# Side-chain requirements of a nanobody interface with a WYL domain-containing protein

The target is a WYL domain-containing protein from Pseudomonadota, possibly a single domain of it: MPSALIDRAIRETRPLRFVYHGSLRVVEPQCHGRGHRGTELLRGRQVNGGEPSERLFDVGQMSDLALLDGRFEGPGRNYRRNDSAMAEVFCQL

The starting binder is a nanobody (VHH): QVQLQESGGGLVQPGGSLRLSCAASGGTLSNGLLSWVRQAPGEGREWVSSIDADDGKTFYADSVKGRFTIARDNVKNTLYLLMDSLKSDDTAVYYCAKSKYTRSGPFQIHWGQGTQVTVSS

Predicted structure:
């Protein structure tokens, strides 16, 4: 189940990889929840490709989700708990 | 620390084929996420293909599916990109990369120096 794997990645501070919108993404997950329109969302820092950037992902559009080995050091300075994109938070850093 | 060296680029006509090689030294290609990324003049970097060395799964950008094949040879410590049916849009510098996390550090990418592929009619 994608939802359980995302929550495990958050609790264990492990990066995720998944395909999204035609590209492989490596993401440090931050907040997993349900958005205000009822969509399951993940806020995370994408670290593969150009400059690392914070992104909001629709979990239903992910494929090939897996945990990667290793750990990230947690969120950056701009991270805020209780992400305003979420109507309900399932798991967060 | 792993060092990566690409080779196999060159000038080719549309419809042609090339095999890019990425030889690793000072480290291994037996773990981590291994990738090819390309950059055309004046453009940002574009992800092309990856292989996850831990589970063997391969991934391709939509623009190259069915034309490119990523492969890894653990004995030769080399990552390959087999490129068929080349188009002018494939013209770019191609970089190989190894991505992994360390126990206590942030996400790290080790890049090669790049090899030029030019597809010209």
């Amino acid at each position: 189940m994608p939802s359980a794997l995302i929550d495990r990645a958050i609790r264990e501070t492990r990066p995720l990889r998944f395909v999204y919108h035609g590209s492989l993404r490596v993401v440090e997950p931050q907040c997993h929840g349900r958005g205000h329109r009822g969509t399951e969302l993940l806020r995370g820092r994408q670290v593969n490709g150009g400059e690392p950037s914070e992104r909001l992902f629709d979990v239903g559009q992910m494929s090939d989700l897996a945990l990667l080995d290793g750990r990230f050091e947690g969120p950056g300075r701009n991270y805020r708990r209780n992400d305003s994109a979420m109507a309900e938070v399932f798991c967060q850093l | 620390q792993v060092q990566l060296q690409e080779s196999g680029g060159g000038l080719v006509q549309p419809g042609g084929s090339l095999r890019l090689s990425c030889a690793a030294s000072g480290g291994t290609l037996s773990n981590g996420l291994l990738s090819w990324v390309r950059q055309a003049p004046g453009e940002g970097r574009e992800w092309v293909s990856s292989i996850d060395a831990d589970d063997g799964k391969t991934f391709y950008a939509d623009s190259v599916k069915g034309r490119f094949t990523i492969a890894r040879d653990n004995v030769k410590n080399t990552l390959y990109l087999l490129m068929d049916s080349l188009k002018s849009d494939d013209t770019a510098v191609y970089y190989c990369a190894k991505s992994k996390y360390t126990r206590s550090g942030p996400f790290q990418i080790h890049w090669g120096q790049g090899t030029q592929v030019t597809v010209s009619s």

Residues are numbered sequentially along each chain, not by an antibody scheme. All structures and effects on binding described here are computed, and none is measured.

The site spans strands and loops of the target. In the starting model, binder Leu33 (CDR1), Trp47 (framework) and Phe59 (CDR2) gather around target Leu24, while binder Asp52 and Asp55 form salt bridges with target Arg17. From CDR3, Tyr101 lies against target Pro15, Glu28 and Gly70 to Phe72, and Phe107 covers target Val26, Val47 and Asn48. Each candidate is built on and compared with the current lead, initially this design.

## 1. Asp55Glu

Asp55Glu comes out level with the current lead in the prediction and is not kept. Either acid at this CDR2 position forms a salt bridge with target Arg17, so the pairing appears to tolerate an extra methylene group.

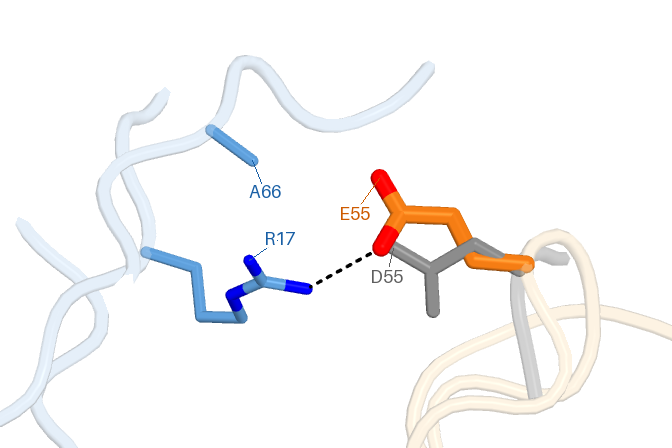
Asp55Glu near target Arg17 and Ala66, with the old side chain gray, the new one orange and target residues blue. In every panel, a dashed line is a polar contact in that particular model; a bond that most other predictions lack is treated as absent in the text.

## 2. Phe107Thr

Phe107Thr comes out behind in the prediction. Threonine gives up the ring's contacts with target Val26, Val47 and Asn48 and hydrogen-bonds to target Glu28, which loses its bond to binder Tyr101. Tyr101 now reaches target Val26 and Leu68, and binder Thr102 gains a backbone hydrogen bond with target Arg71, but these additions apparently cannot replace the aromatic packing.

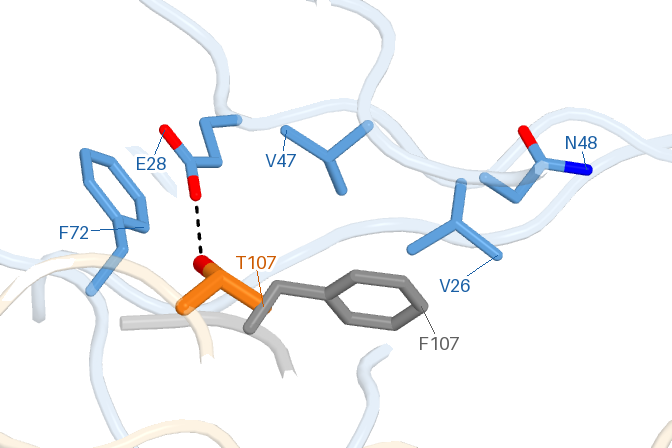
Phe107Thr with target Val26, Glu28, Val47, Asn48 and Phe72.

## 3. Phe59Tyr

The prediction places Phe59Tyr behind the current lead. Phenylalanine rests against target Arg17, Val19, Leu24 and Asp64; tyrosine keeps most of this packing and adds hydrogen bonds to Arg17 and Asp64. Those bonds may fail to repay the cost of stripping water from the new hydroxyl.

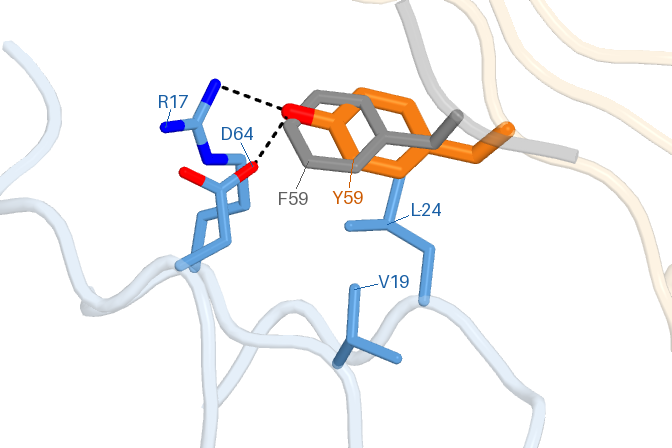
Phe59Tyr with target Arg17, Val19, Leu24 and Asp64.

## 4. Arg103Trp

Arg103Trp leaves the prediction about where it was and is set aside. This CDR3 arginine only grazes target Arg71, and tryptophan finds no lasting partner. Binder Phe107 gains a contact with target Pro15, without evident benefit.

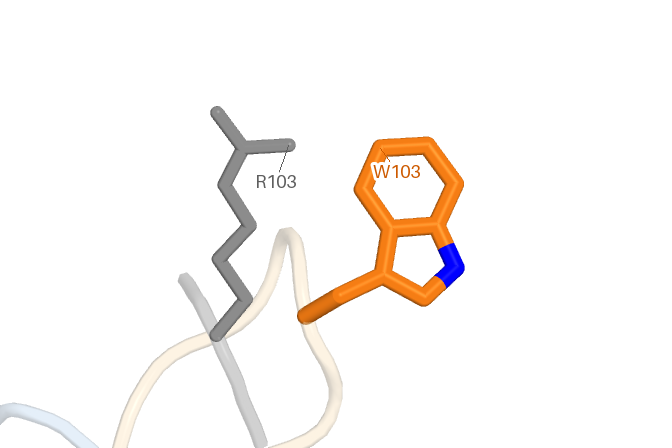
Arg103Trp, with no target residue close enough to draw.

## 5. Leu33Tyr

With Leu33Tyr, the candidate comes out far behind in the prediction. Leucine sits against target Leu24, whereas the tyrosine variant cannot be placed reliably on the target. A long ring with a polar tip may be too much for this nonpolar spot, although there are no dependable contacts to confirm it.

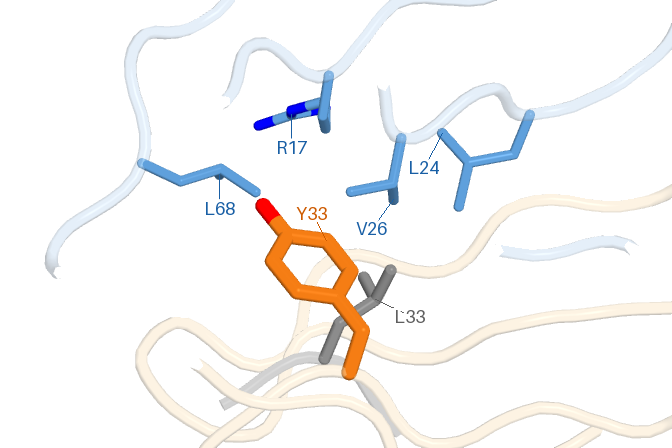
Leu33Tyr with target Arg17, Leu24, Val26 and Leu68.

## 6. Asn31Tyr

Asn31Tyr comes out neither ahead nor behind in the prediction, and the lead stands. Neither side chain at this CDR1 position engages the target consistently, which probably explains the tolerance.

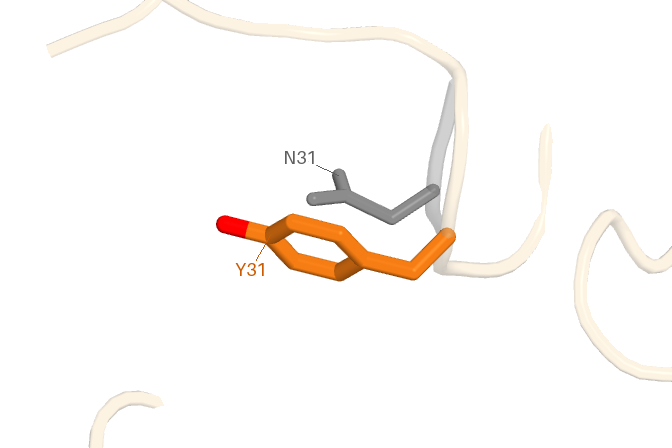
Asn31Tyr, with no target residue in drawing range.

## 7. Phe59Ala

Phe59Ala is predicted to be about even with the current lead and is not retained. Alanine only brushes target Val19 and Asp64, while binder Trp47 gains contact with target Gly22 and binder Asp52 settles against target Arg17, perhaps compensating. The ring thus seems dispensable, even though adding a hydroxyl to it is unfavorable.

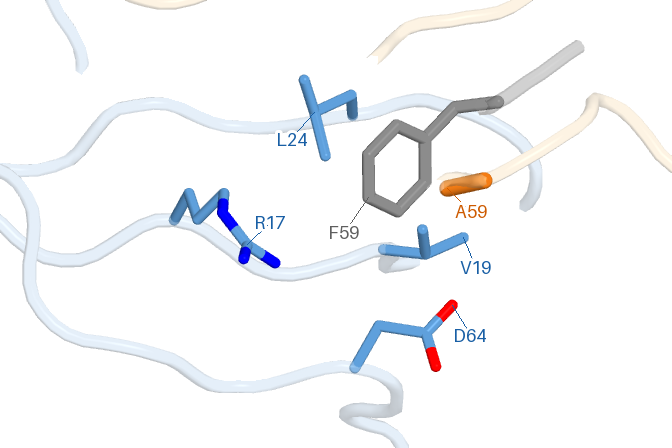
Phe59Ala with target Arg17, Val19, Leu24 and Asp64.

## 8. Phe107Ala

Phe107Ala falls far behind in the prediction. Without the ring that covers target Val26, Val47 and Asn48, the model finds no trustworthy arrangement of the complex. Together with the threonine result, this suggests that binder position 107 is an anchor.

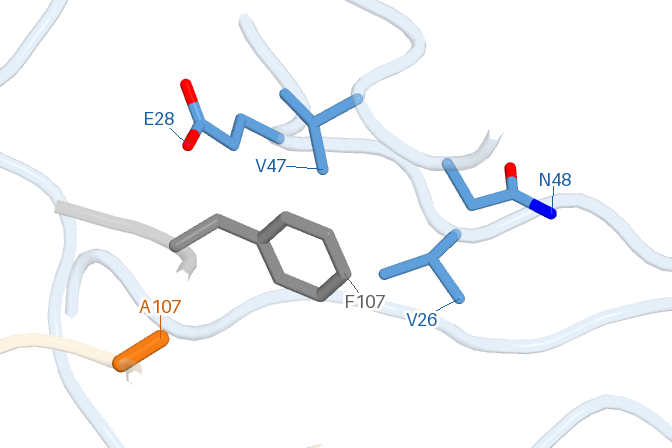
Phe107Ala with target Val26, Glu28, Val47 and Asn48.

## 9. Gly105Tyr

For Gly105Tyr the prediction is essentially unchanged, so glycine stays. It lies at the fringe of target Arg71 and Glu73, and tyrosine makes no stable contact. Added bulk at this point in CDR3 seems to go unused.

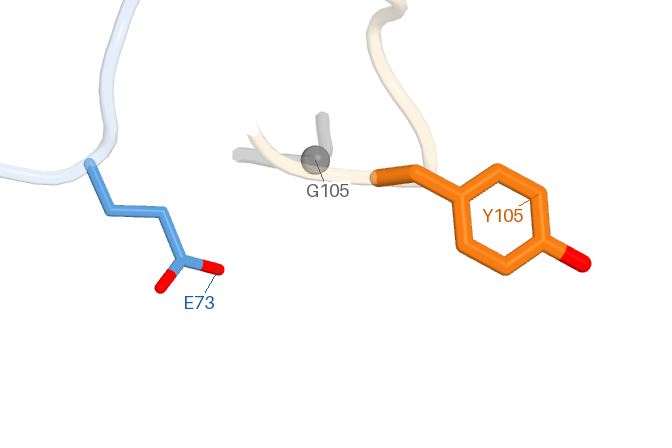
Gly105Tyr near target Glu73.

## 10. Lys57Trp

Lys57Trp comes out behind in the prediction. The mutation removes a positive charge in CDR2 close to target Arg17, which might be expected to help, but tryptophan makes only marginal contact with that arginine. The contacts do not explain the loss.

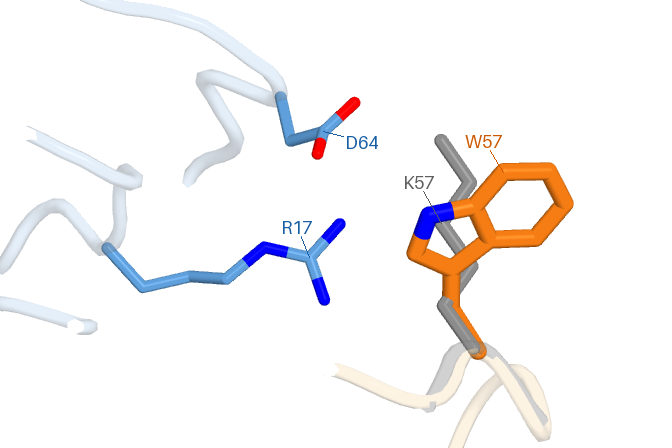
Lys57Trp near target Arg17 and Asp64.

## 11. Phe107Tyr

Phe107Tyr ties with the current lead in the prediction and is not adopted. Tyrosine preserves the contacts with target Val26, Val47 and Asn48. Set beside threonine and alanine, it suggests that the aromatic ring is what matters here, with a hydroxyl tolerated.

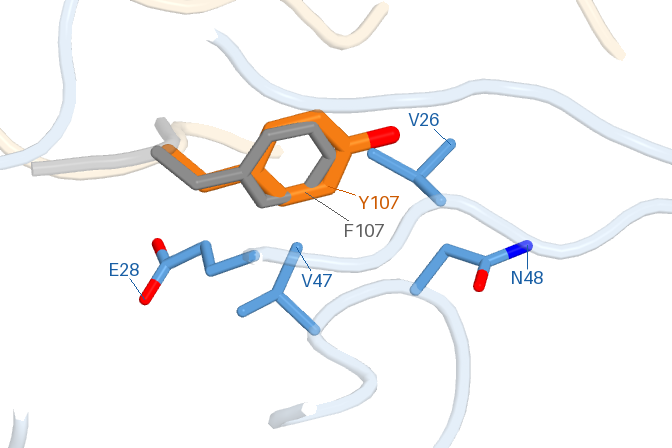
Phe107Tyr with target Val26, Glu28, Val47 and Asn48.

## 12. Leu33Ile

Leu33Ile comes out ahead in the prediction and becomes the current lead. Isoleucine keeps the contact with target Leu24 and also reaches target Leu68. Since the two side chains are isomers, the gain probably reflects shape, consistent with a snug hydrophobic site that accommodates tyrosine poorly.

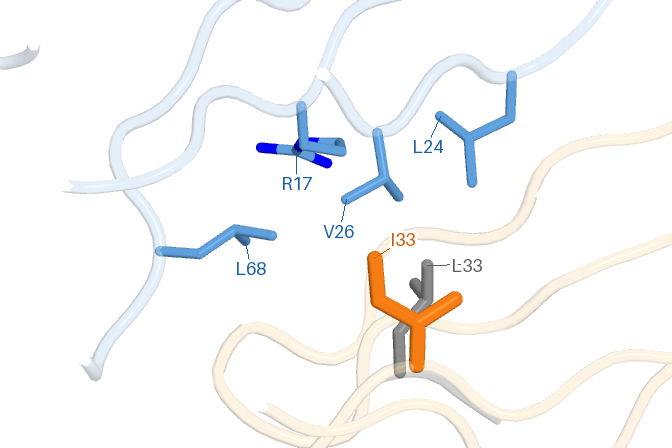
Leu33Ile with target Arg17, Leu24, Val26 and Leu68.

## 13. Thr102Trp

Thr102Trp makes no appreciable difference to the prediction and is dropped. This CDR3 threonine skims target Gly70 and Arg71, and the much larger tryptophan establishes no persistent contact in its place.

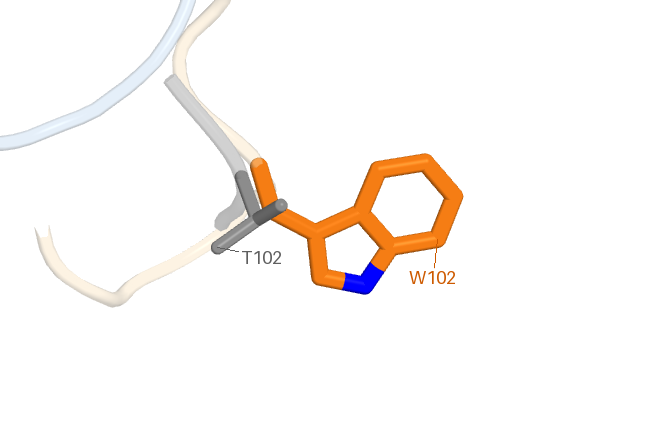
Thr102Trp, with no target residue near enough to show.

## 14. Lys100Tyr

The prediction puts Lys100Tyr ahead, making Leu33Ile + Lys100Tyr the current lead. Neither residue at this CDR3 position holds a contact with the target, and neighboring Tyr101 loses its contact with target Phe72. The contacts therefore leave the gain unexplained; an indirect effect on the loop is possible.

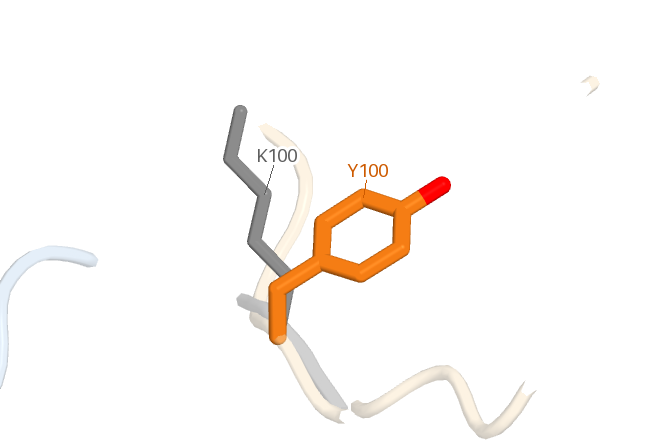
Lys100Tyr, with no target residue close enough to draw.

## 15. Pro106Arg

Pro106Arg comes out ahead in the prediction and is carried forward. Neither proline nor arginine engages the target steadily, but binder Tyr101 regains its contact with target Phe72. Removing proline's backbone constraint may let CDR3 settle more favorably, although an effect of the added charge cannot be excluded.

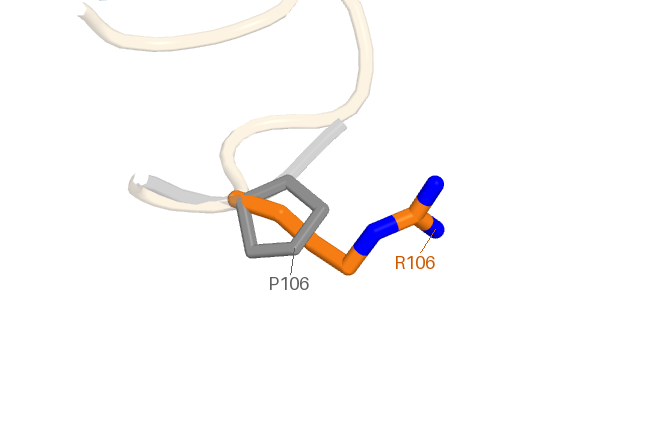
Pro106Arg, with no target residue in drawing range.

## 16. Ser50Val

Ser50Val ends up behind the current lead in the prediction. Serine in CDR2 scarcely reaches target Leu24, whereas valine rests against it, and binder Ile33 loses its contacts with target Leu24 and Leu68. The new contact appears to displace more useful packing.

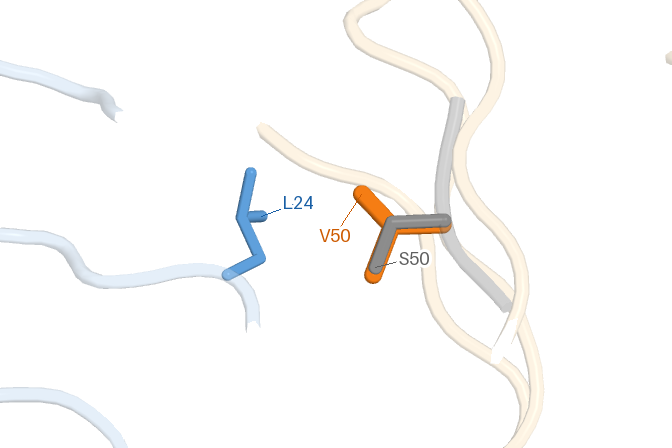
Ser50Val beside target Leu24.

## 17. Tyr100Gly

Tyr100Gly comes out level in the prediction, so tyrosine remains. Neither residue has a consistent partner on the target. The earlier gain at this position may therefore owe more to removing lysine than to adding a ring.

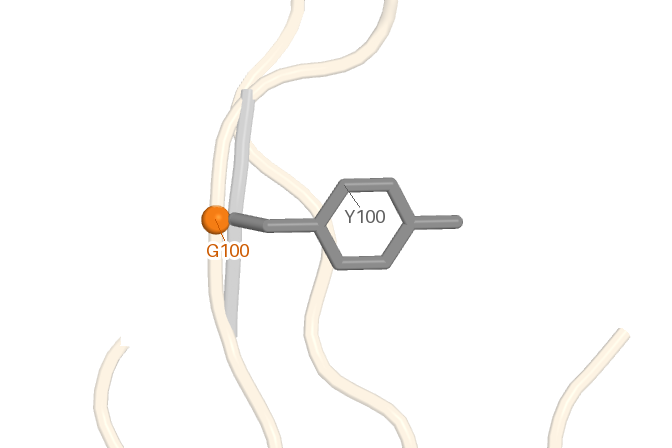
Tyr100Gly, with no target residue near enough to show.

## The resulting design and the preferences of the site

The best design overall is Leu33Ile + Lys100Tyr + Pro106Arg, which comes out far ahead of the start in the prediction and has a confidently modelled interface.

Its sequence is: QVQLQESGGGLVQPGGSLRLSCAASGGTLSNGILSWVRQAPGEGREWVSSIDADDGKTFYADSVKGRFTIARDNVKNTLYLLMDSLKSDDTAVYYCAKSYYTRSGRFQIHWGQGTQVTVSS

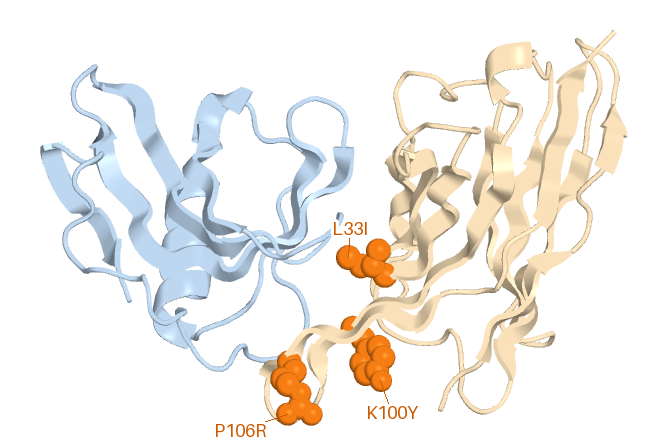
The final complex, with the target pale blue, the binder pale orange and the side chains that differ from the start as orange spheres.

The predictions favor an aromatic ring at binder position 107, either phenylalanine or tyrosine, over target Val26, Val47 and Asn48. At binder position 33 they favor a branched aliphatic side chain, best of those tried isoleucine, which meets target Arg17, Leu24 and Leu68 in the final model. Acids at binder positions 52 and 55 pair with target Arg17, and either length serves at 55. Binder Trp47 lies against target Ser23 and Leu24, and binder Tyr101 hydrogen-bonds to target Glu28, though the importance of these residues, like that of Asp52, is inferred from contacts alone.

Away from direct contact, the predictions favor replacing binder Lys100 and placing arginine rather than proline at 106, while large aromatics at 31, 102, 103 and 105 bring nothing. Binder position 59 accepts phenylalanine or alanine. The changes they disfavor are small residues at 107, tyrosine at 33 or 59, tryptophan at 57, and valine at 50, where it seems to compete with Ile33 for the same hydrophobic surface.